# Tuning a helical minibinder against TolA

The target is a protein annotated as the cell envelope biogenesis protein TolA, or possibly a single domain of it. The site combines a charged helical face with a nearby loop and the short helical stretch that follows that loop.

Target sequence: MNFIKPTLATALLGLSALTFGAHAQSIMTPKEIDAQYNSDQKRCDALKGNDKDVCQTQAKATRDNAKADAKQAKEQAESRHDATKEKRDNDYKVAKEKCDVMSGNAKDACMADAKTRYGK

Starting binder, 86 residues: NSEEDAEELSQLMAEAADYASRAEEEAEEAGPKSVTATKLLGRISSLRGVIARAKAHPEDFEQNEDEFLDAIVKFLHAVDDFFDDQ

The predicted pose of the binder on its target:
């Protein structure tokens, strides 16, 4: 049974579920990720033994998770762009078929309008 | 529904603009000698132009979505290229 979501604090501060990736306002630049990692590692230097080991492991996990979120956002943008382009291409085909009942200047105008509407 | 789709696109545009502003700071710090920084700044300018046109013409949702997604994909590639050069 799955009773806990991974980032309740982020979810509480989020605006909606429709963002880059799974996290609202959580996408970091590579330099921000590195800066956070260096800051976390510096805090770990004040700890000893297993407490330091846990601190360092968490810092690495936080960095790697932030990188994964950024990669996911990029891949989702690419996939969504591909999907919207395919849908526009299909709708254009339907619009062109509707022009086939016309002839002469009326058909030419219908085709030009379809191209403008669907970015062809 | 179309109202929900328009709100979603608007939210994505706002998030992209915020991310672009943070990436812009890094690109400007790198200076004009960096080819990848210059390209990234150009992609940011294009992205902002698309967002501005979408806000001015909200009735063109499908075109606005297509132009925005094209611009954001190009921008994200330029971000990767710039930070790989660091």
């Amino acid at each position: 049974m799955n009773f806990i979501k991974p980032t309740l604090a982020t979810a509480l501060l989020g605006l909606s579920a429709l963002t880059f990736g799974a996290h609202a306002q959580s996408i970091m630049t590579p330099k921000e990720i590195d800066a956070q990692y260096n800051s976390d590692q510096k805090r770990c230097d004040a700890l000893k033994g297993n407490d330091k080991d846990v601190c360092q492991t968490q810092a690495k996990a936080t960095r790697d998770n932030a990188k994964a979120d950024a990669k996911q956002a990029k891949e989702q943008a690419e996939s969504r762009h591909d999907a919207t382009k395919e849908k526009r291409d299909n709708d254009y085909k339907v619009a062109k078929e509707k022009c086939d009942v016309m002839s002469g200047n009326a058909k030419d105008a219908c085709m030009a309008d379809a191209k403008t509407r669907y970015g062809k | 529904n179309s109202e929900e789709d328009a709100e979603e696109l608007s939210q994505l545009m706002a998030e992209a603009a915020d991310y672009a502003s943070r990436a812009e700071e890094e690109a400007e710090e790198a200076g004009p000698k960096s080819v990848t920084a210059t390209k990234l700044l150009g992609r940011i300018s294009s992205l902002r132009g698309v967002i501005a046109r979408a806000k001015a013409h909200p009735e063109d949702f499908e075109q606005n979505e297509d132009e925005f997604l094209d611009a954001i994909v190009k921008f994200l590639h330029a971000v990767d290229d710039f930070f790989d050069d660091q």

At the outset, binder helix 3 lies along the target helix from Lys74 to Arg88, mixing hydrophobic packing with salt bridges. Binder helix 1 meets the target segment from Ile27 to Glu32. Every structure here, and every gain, loss or tie, is computed rather than measured. Each round mutates the incumbent, the best design so far, and is judged against it.

## Round 1: I72L

Looking at I72L, the predicted binding verdict is favorable. Binder Ile72, on helix 3, only grazes target Ala77, whereas leucine settles against both Ala77 and Phe20. Moving the branch point away from the backbone probably improves the fit, and leucine also suits a helix well. Binder Asp66 gains a hydrogen bond to target Thr84, and I72L is carried forward.

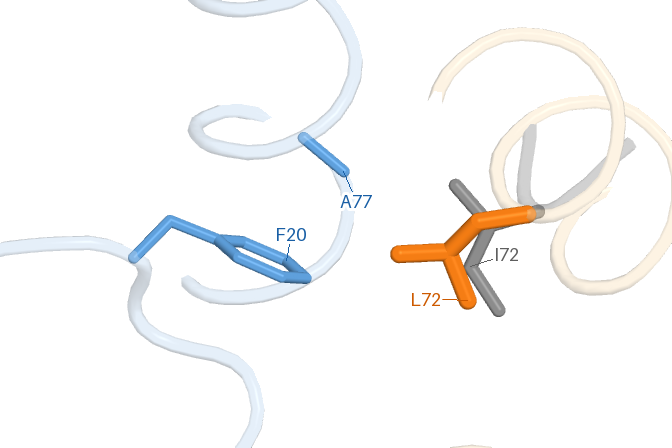
I72L with target Phe20 and Ala77, showing the old side chain in gray, the new one in orange and target residues in blue. In every panel, a dashed line is a polar contact in that particular model; a bond that most other predictions lack is treated as absent in the text.

## Round 2: E65S

The E65S variant's predicted affinity for the target falls sharply. Binder Glu65, on helix 3, forms a salt bridge with target Arg80 and rests against Thr84. Serine, short and uncharged, holds neither, and binder Asp66 loses its hydrogen bond to target Thr84. The missing charge pair is a likely cause, and the incumbent stays.

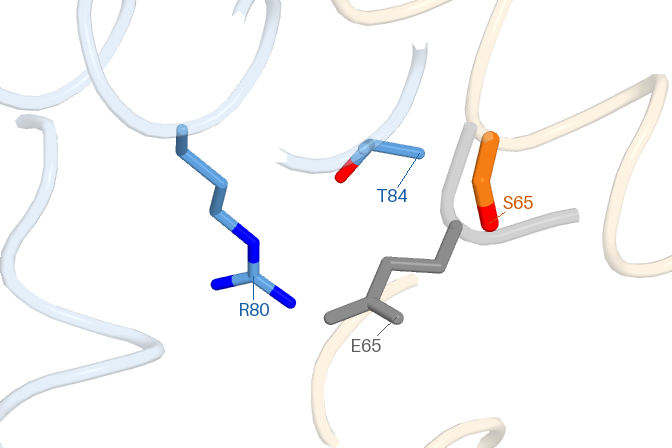
E65S beside target Arg80 and Thr84.

## Round 3: F68W/V73M

Relative to the incumbent, F68W/V73M is predicted to bind far worse. On binder helix 3, Val73 sits against target Ala77 and Glu78, while methionine leaves them for His81. Neither aromatic at binder position 68 makes lasting target contact. Methionine may fit poorly, or tryptophan may disturb the binder's own packing; the effects cannot be separated, and both mutations are dropped.

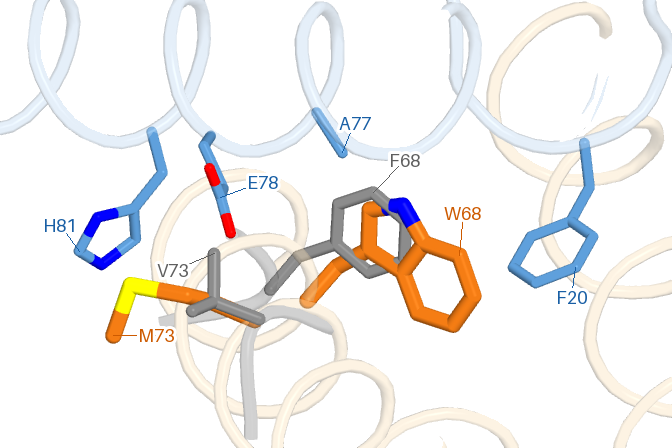
F68W/V73M with target Phe20, Ala77, Glu78 and His81.

## Round 4: E15Q

Upon E15Q, the complex is predicted to form more readily. Binder Glu15, on helix 1, brushes target Ser16, Ala17 and Leu18, while glutamine has no persistent partner in this model. Elsewhere, binder Asp66 gains packing against target Thr84. The local contacts explain little, though removing a charge beside a largely nonpolar stretch may reduce the cost of shedding water. E15Q joins the incumbent.

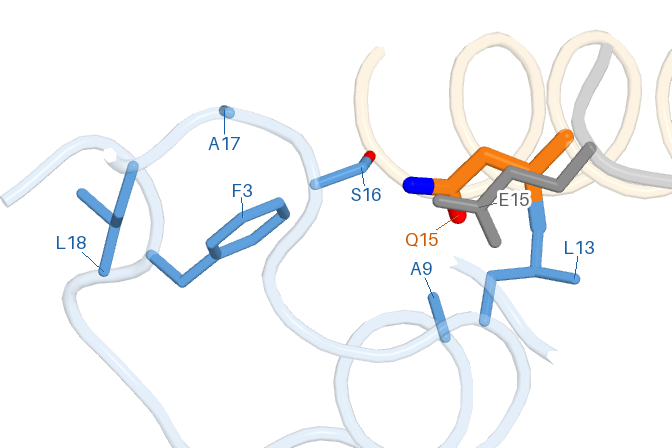
E15Q with nearby target residues, including Ser16, Ala17 and Leu18.

## Round 5: L12A

If L12A were made, binding would be expected to stay about the same. Binder Leu12, on helix 1, makes only glancing contact with target Arg80, and alanine lies against target Phe20 instead. The larger side chain seems dispensable, but the mutation is not adopted in this round.

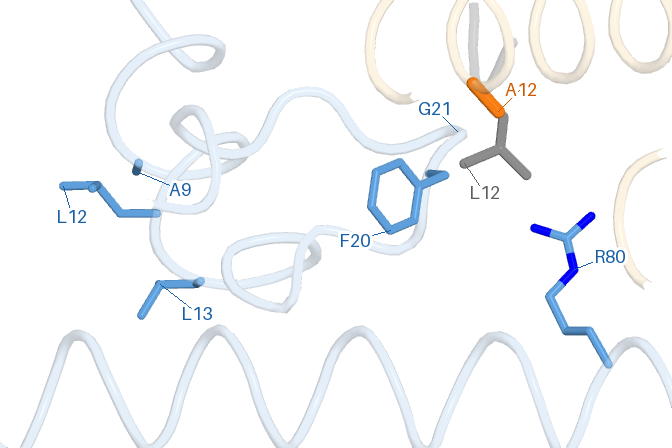
Binder L12A with target residues including Leu12, Phe20 and Arg80.

## Round 6: E65D

For E65D, the computed verdict on binding is strongly unfavorable. Aspartate keeps the charge of binder Glu65 but loses its contacts with target Arg80 and Thr84. The binder shifts, its Gln63 leaves target Arg88, and its Asp66 loses hydrogen bonds to target Thr84 and the Lys85 backbone. Together with the serine result, this suggests that the position needs glutamate's reach, since charge alone is not enough. Glu65 stays.

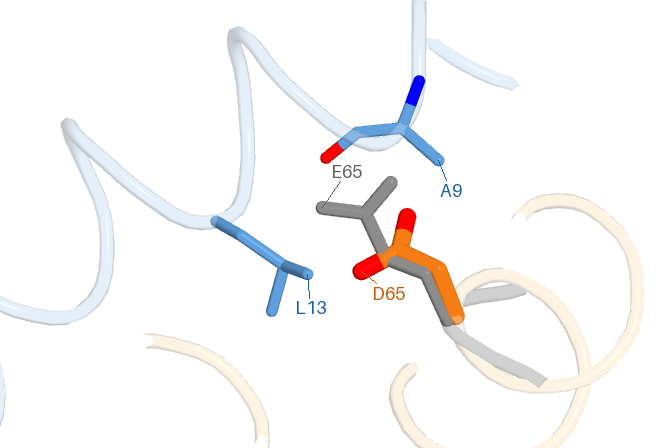
E65D, with the old binder laid onto the new pose and target Ala9 and Leu13 drawn.

## Round 7: H77D

The H77D variant's modelled affinity is maintained. Binder His77, on helix 3, leans on target Lys74 and hydrogen-bonds to Glu78. Aspartate makes a salt bridge with that lysine but brings a negative charge close to the glutamate, while binder Asp80 loses its packing against the lysine. Gain and cost plausibly cancel, and the incumbent is unchanged.

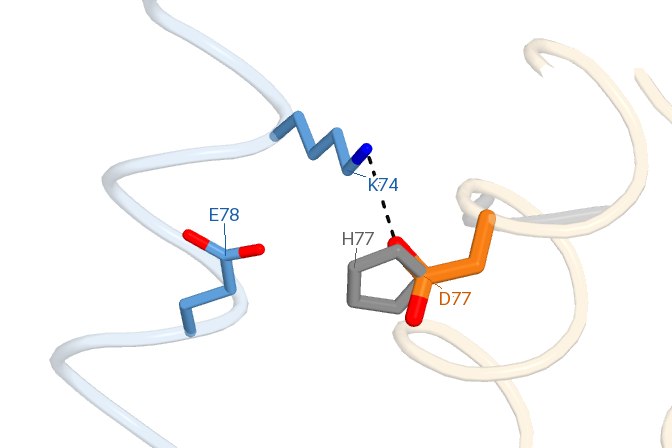
H77D with target Lys74 and Glu78.

## Round 8: L12A/F83A

Compared with the incumbent, L12A/F83A is expected to bind better. Binder Ala12 trades leucine's marginal contact with target Arg80 for packing against Leu15. Near the end of binder helix 3, Phe83 covers target Thr29 and Pro30, whereas alanine retains only Pro30. Binder Glu26 now reaches target Thr29, and binder Val79 reaches target Pro30.

Removing the ring may let these neighbors settle closer. Because L12A alone is neutral, F83A appears to be needed for the gain, either independently or together with L12A. Both are carried forward.

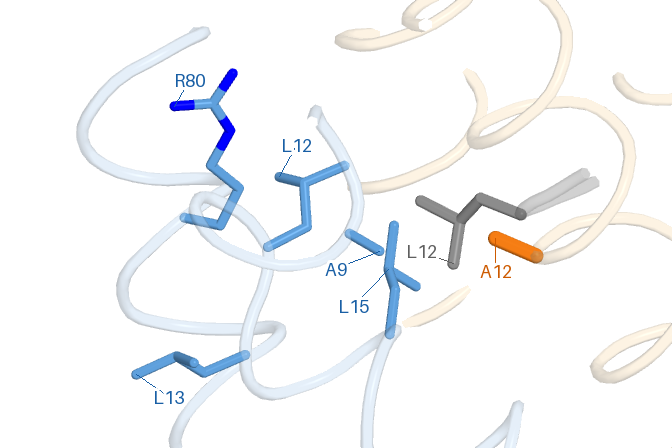
The L12A mutation with target Ala9, Leu12, Leu13, Leu15 and Arg80.

## Round 9: V73I

With V73I, the modelled complex forms less readily. Isoleucine keeps valine's contacts with target Ala77 and Glu78 and adds His81. Binder Asp66 switches its hydrogen bond from target Thr84 to His81, while binder Gln63 and Glu65 lose packing against target Arg88 and Thr84, respectively. Extra bulk may unseat the helix, which would also fit the methionine variant in round 3. Val73 is retained.

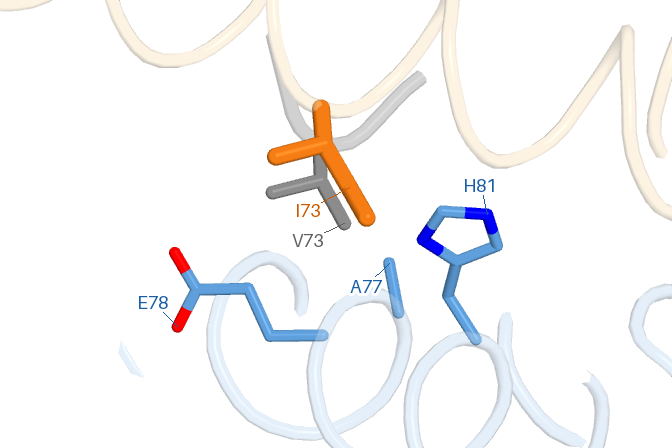
V73I beside target Ala77, Glu78 and His81.

## Round 10: Y19E

If Y19E were made, predicted binding would be severely compromised. Binder Tyr19, on helix 1, spreads across target Ile27, Met28 and Thr29 and hydrogen-bonds to the Met28 backbone. The glutamate variant cannot be placed reliably on the target, so its contacts are unknown. A carboxylate is presumably a poor substitute for a broad ring tipped with a hydroxyl, and Tyr19 stays.

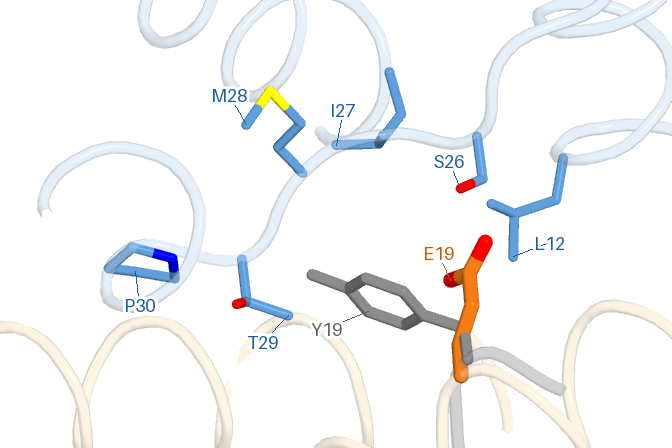
Y19E with target residues including Ile27, Met28 and Thr29.

## Round 11: V79M

Looking at V79M, the predicted effect on binding is neutral. Binder Val79, on helix 3, touches target Pro30, while methionine touches Thr29 instead. Binder Gln15 also picks up target Phe20. This looks like an even exchange of packing partners, and the incumbent stands.

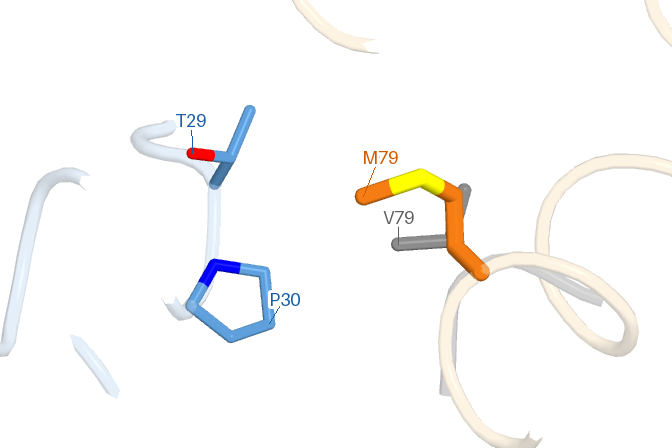
V79M next to target Thr29 and Pro30.

## Round 12: D66A

The D66A variant's computed affinity is essentially unchanged. Binder Asp66 hydrogen-bonds to target Thr84 and the Lys85 backbone and lies against Thr84 and Arg88; alanine keeps only Arg88. Binder Gln63 and Glu65 also lose packing, but binder Asp70 gains a hydrogen bond to target His81, which binder Val73 now touches too.

These new contacts may compensate. The aspartate's hydrogen bonds seem replaceable, so their loss alone is unlikely to explain the earlier setbacks. D66A is not kept.

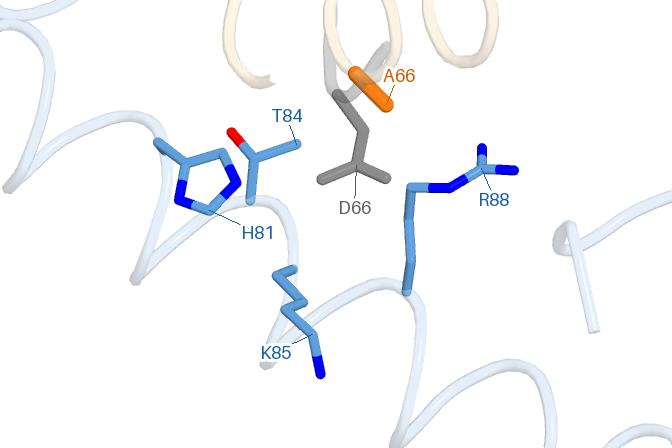
D66A with target His81, Thr84, Lys85 and Arg88.

## Round 13: D70N

Relative to the incumbent, D70N is predicted to bind about equally well. Aspartate and asparagine at this helix 3 position both rest against target His81, suggesting that the contact does not require a charge. Binder Leu72 gains packing against target Ala77, and binder Asp80 loses packing against target Lys74. The incumbent remains.

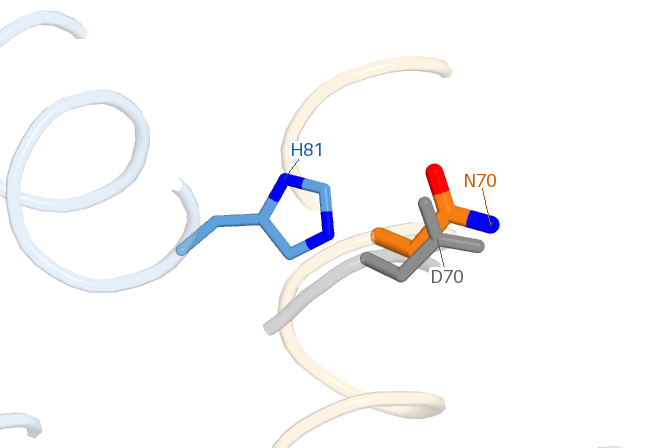
D70N beside target His81.

## Round 14: Q15H

Upon Q15H, the complex is expected to form as readily as before. In the current incumbent, binder Gln15 lies against target Leu18 and Thr19. Histidine meets target Ala22 instead, and binder Asp80 again loses packing against target Lys74. Either largely uncharged side chain seems acceptable here, and glutamine is retained.

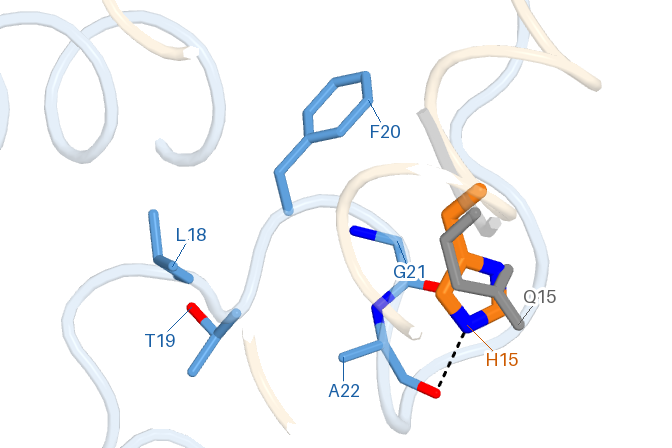
Q15H with the target stretch from Leu18 to Ala22.

## Round 15: D70E

If D70E were made, modelled binding would be largely untouched. The binder shifts on the target, yet glutamate still contacts target His81, as aspartate does. Alongside D70N, this suggests that binder position 70 tolerates modest changes in length or charge. The mutation is not taken up.

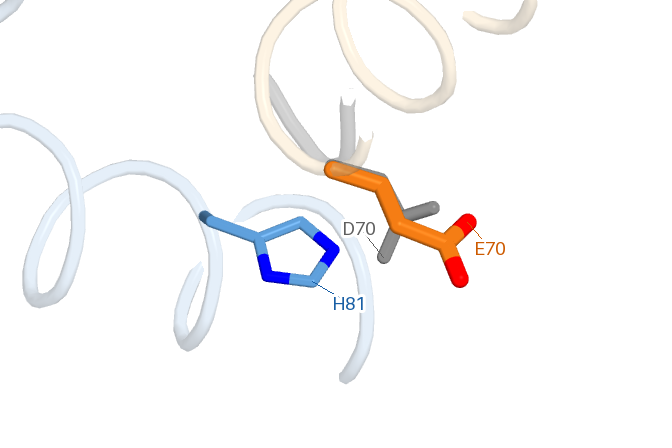
D70E alongside target His81.

## Round 16: E67D

For E67D, the computed binding verdict is neutral. Neither acid at this helix 3 position engages the target consistently, so shortening the side chain probably costs little. Binder Leu72 and Asp80 show the same packing changes as in round 13, which hints that those contacts are marginal. The incumbent holds.

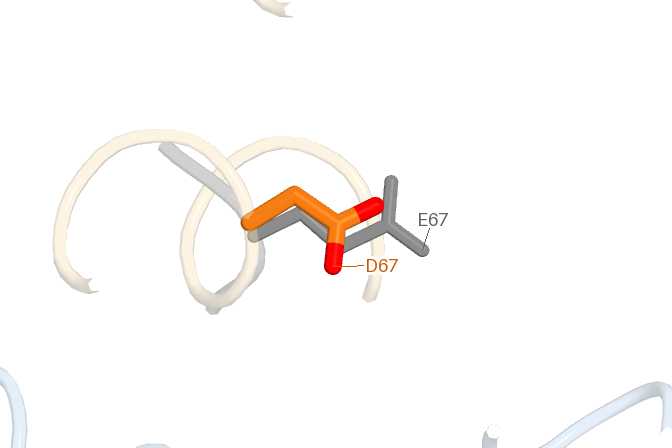
E67D, with no target residue near enough to be drawn.

## Round 17: Q15F/H77Y

The Q15F/H77Y variant's predicted affinity holds level. Binder Phe15 keeps glutamine's contact with target Thr19 but not Leu18. Binder Tyr77 preserves histidine's packing against target Lys74 and hydrogen bond to Glu78, and adds packing against that glutamate. Both rings appear to be accommodated, although opposing effects could be hidden in the pair. Neither is carried forward.

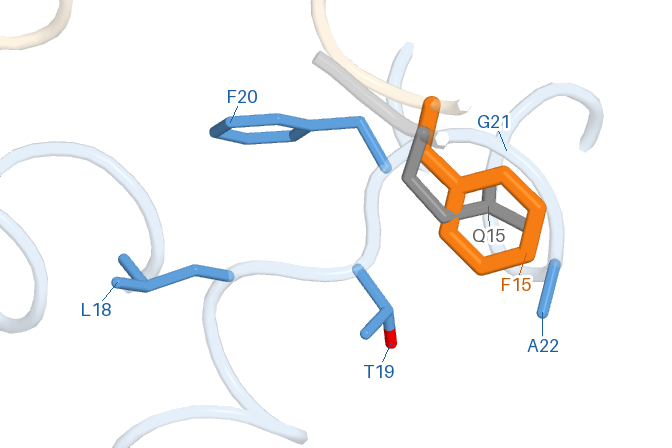
The Q15F mutation with target Leu18 through Ala22.

## Round 18: E62H/L76E

Against the incumbent, E62H/L76E is predicted to bind far worse. On helix 3, binder Glu62 sits near the like-charged target Asp91, and binder Leu76 presses against target Lys74. The variant has no dependable binding pose from which to read new contacts. Replacing a hydrophobic packing residue with a charge is a plausible cause, but neither mutation is tested alone. Both are discarded.

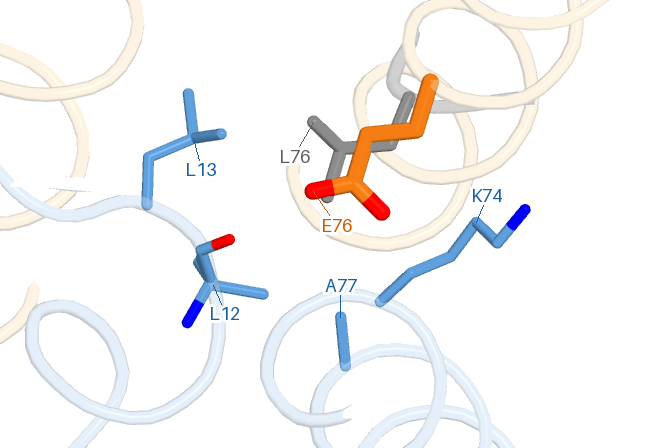
The L76E mutation with target Leu12, Leu13, Lys74 and Ala77.

## The resulting design

The best design is the incumbent from round 8, L12A/E15Q/I72L/F83A. It is predicted to bind far better than the start, and its interface is modelled with confidence.

Final sequence: NSEEDAEELSQAMAQAADYASRAEEEAEEAGPKSVTATKLLGRISSLRGVIARAKAHPEDFEQNEDEFLDALVKFLHAVDDFADDQ

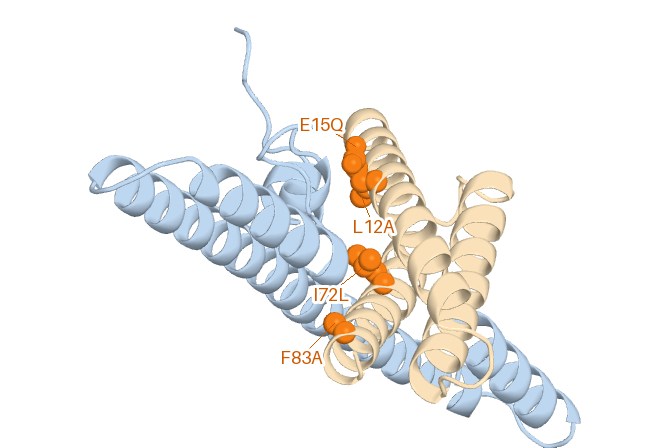
The whole final complex, with the target in pale blue, the binder in pale orange and the side chains that differ from the start as orange spheres.

## What this target wants from a binder

The predictions favor an interface anchored by binder Tyr19, whose ring and hydrogen bond engage the target loop from Ile27 to Thr29, and binder Glu65, an acid long enough to reach target Arg80. Along helix 3, they favor closely fitted aliphatic residues: leucine at binder position 72 and valine at 73. Binder Leu76 is prudent to keep, though the evidence comes from a double mutation. The salt bridges from binder Arg22 and Glu29 to target Glu32 and Lys31 persist but are untested, as are the contacts of binder Leu69 and Asp80.

Elsewhere on the binder, the models prefer an uncharged residue at 15 and alanines at 12 and 83 together. Positions 66, 67, 70, 77 and 79 accept the substitutions tried without benefit. The predictions argue against shortening binder Glu65, trading Tyr19 for an acid or adding bulk at 73, where touching more of the target does not translate into better modelled binding.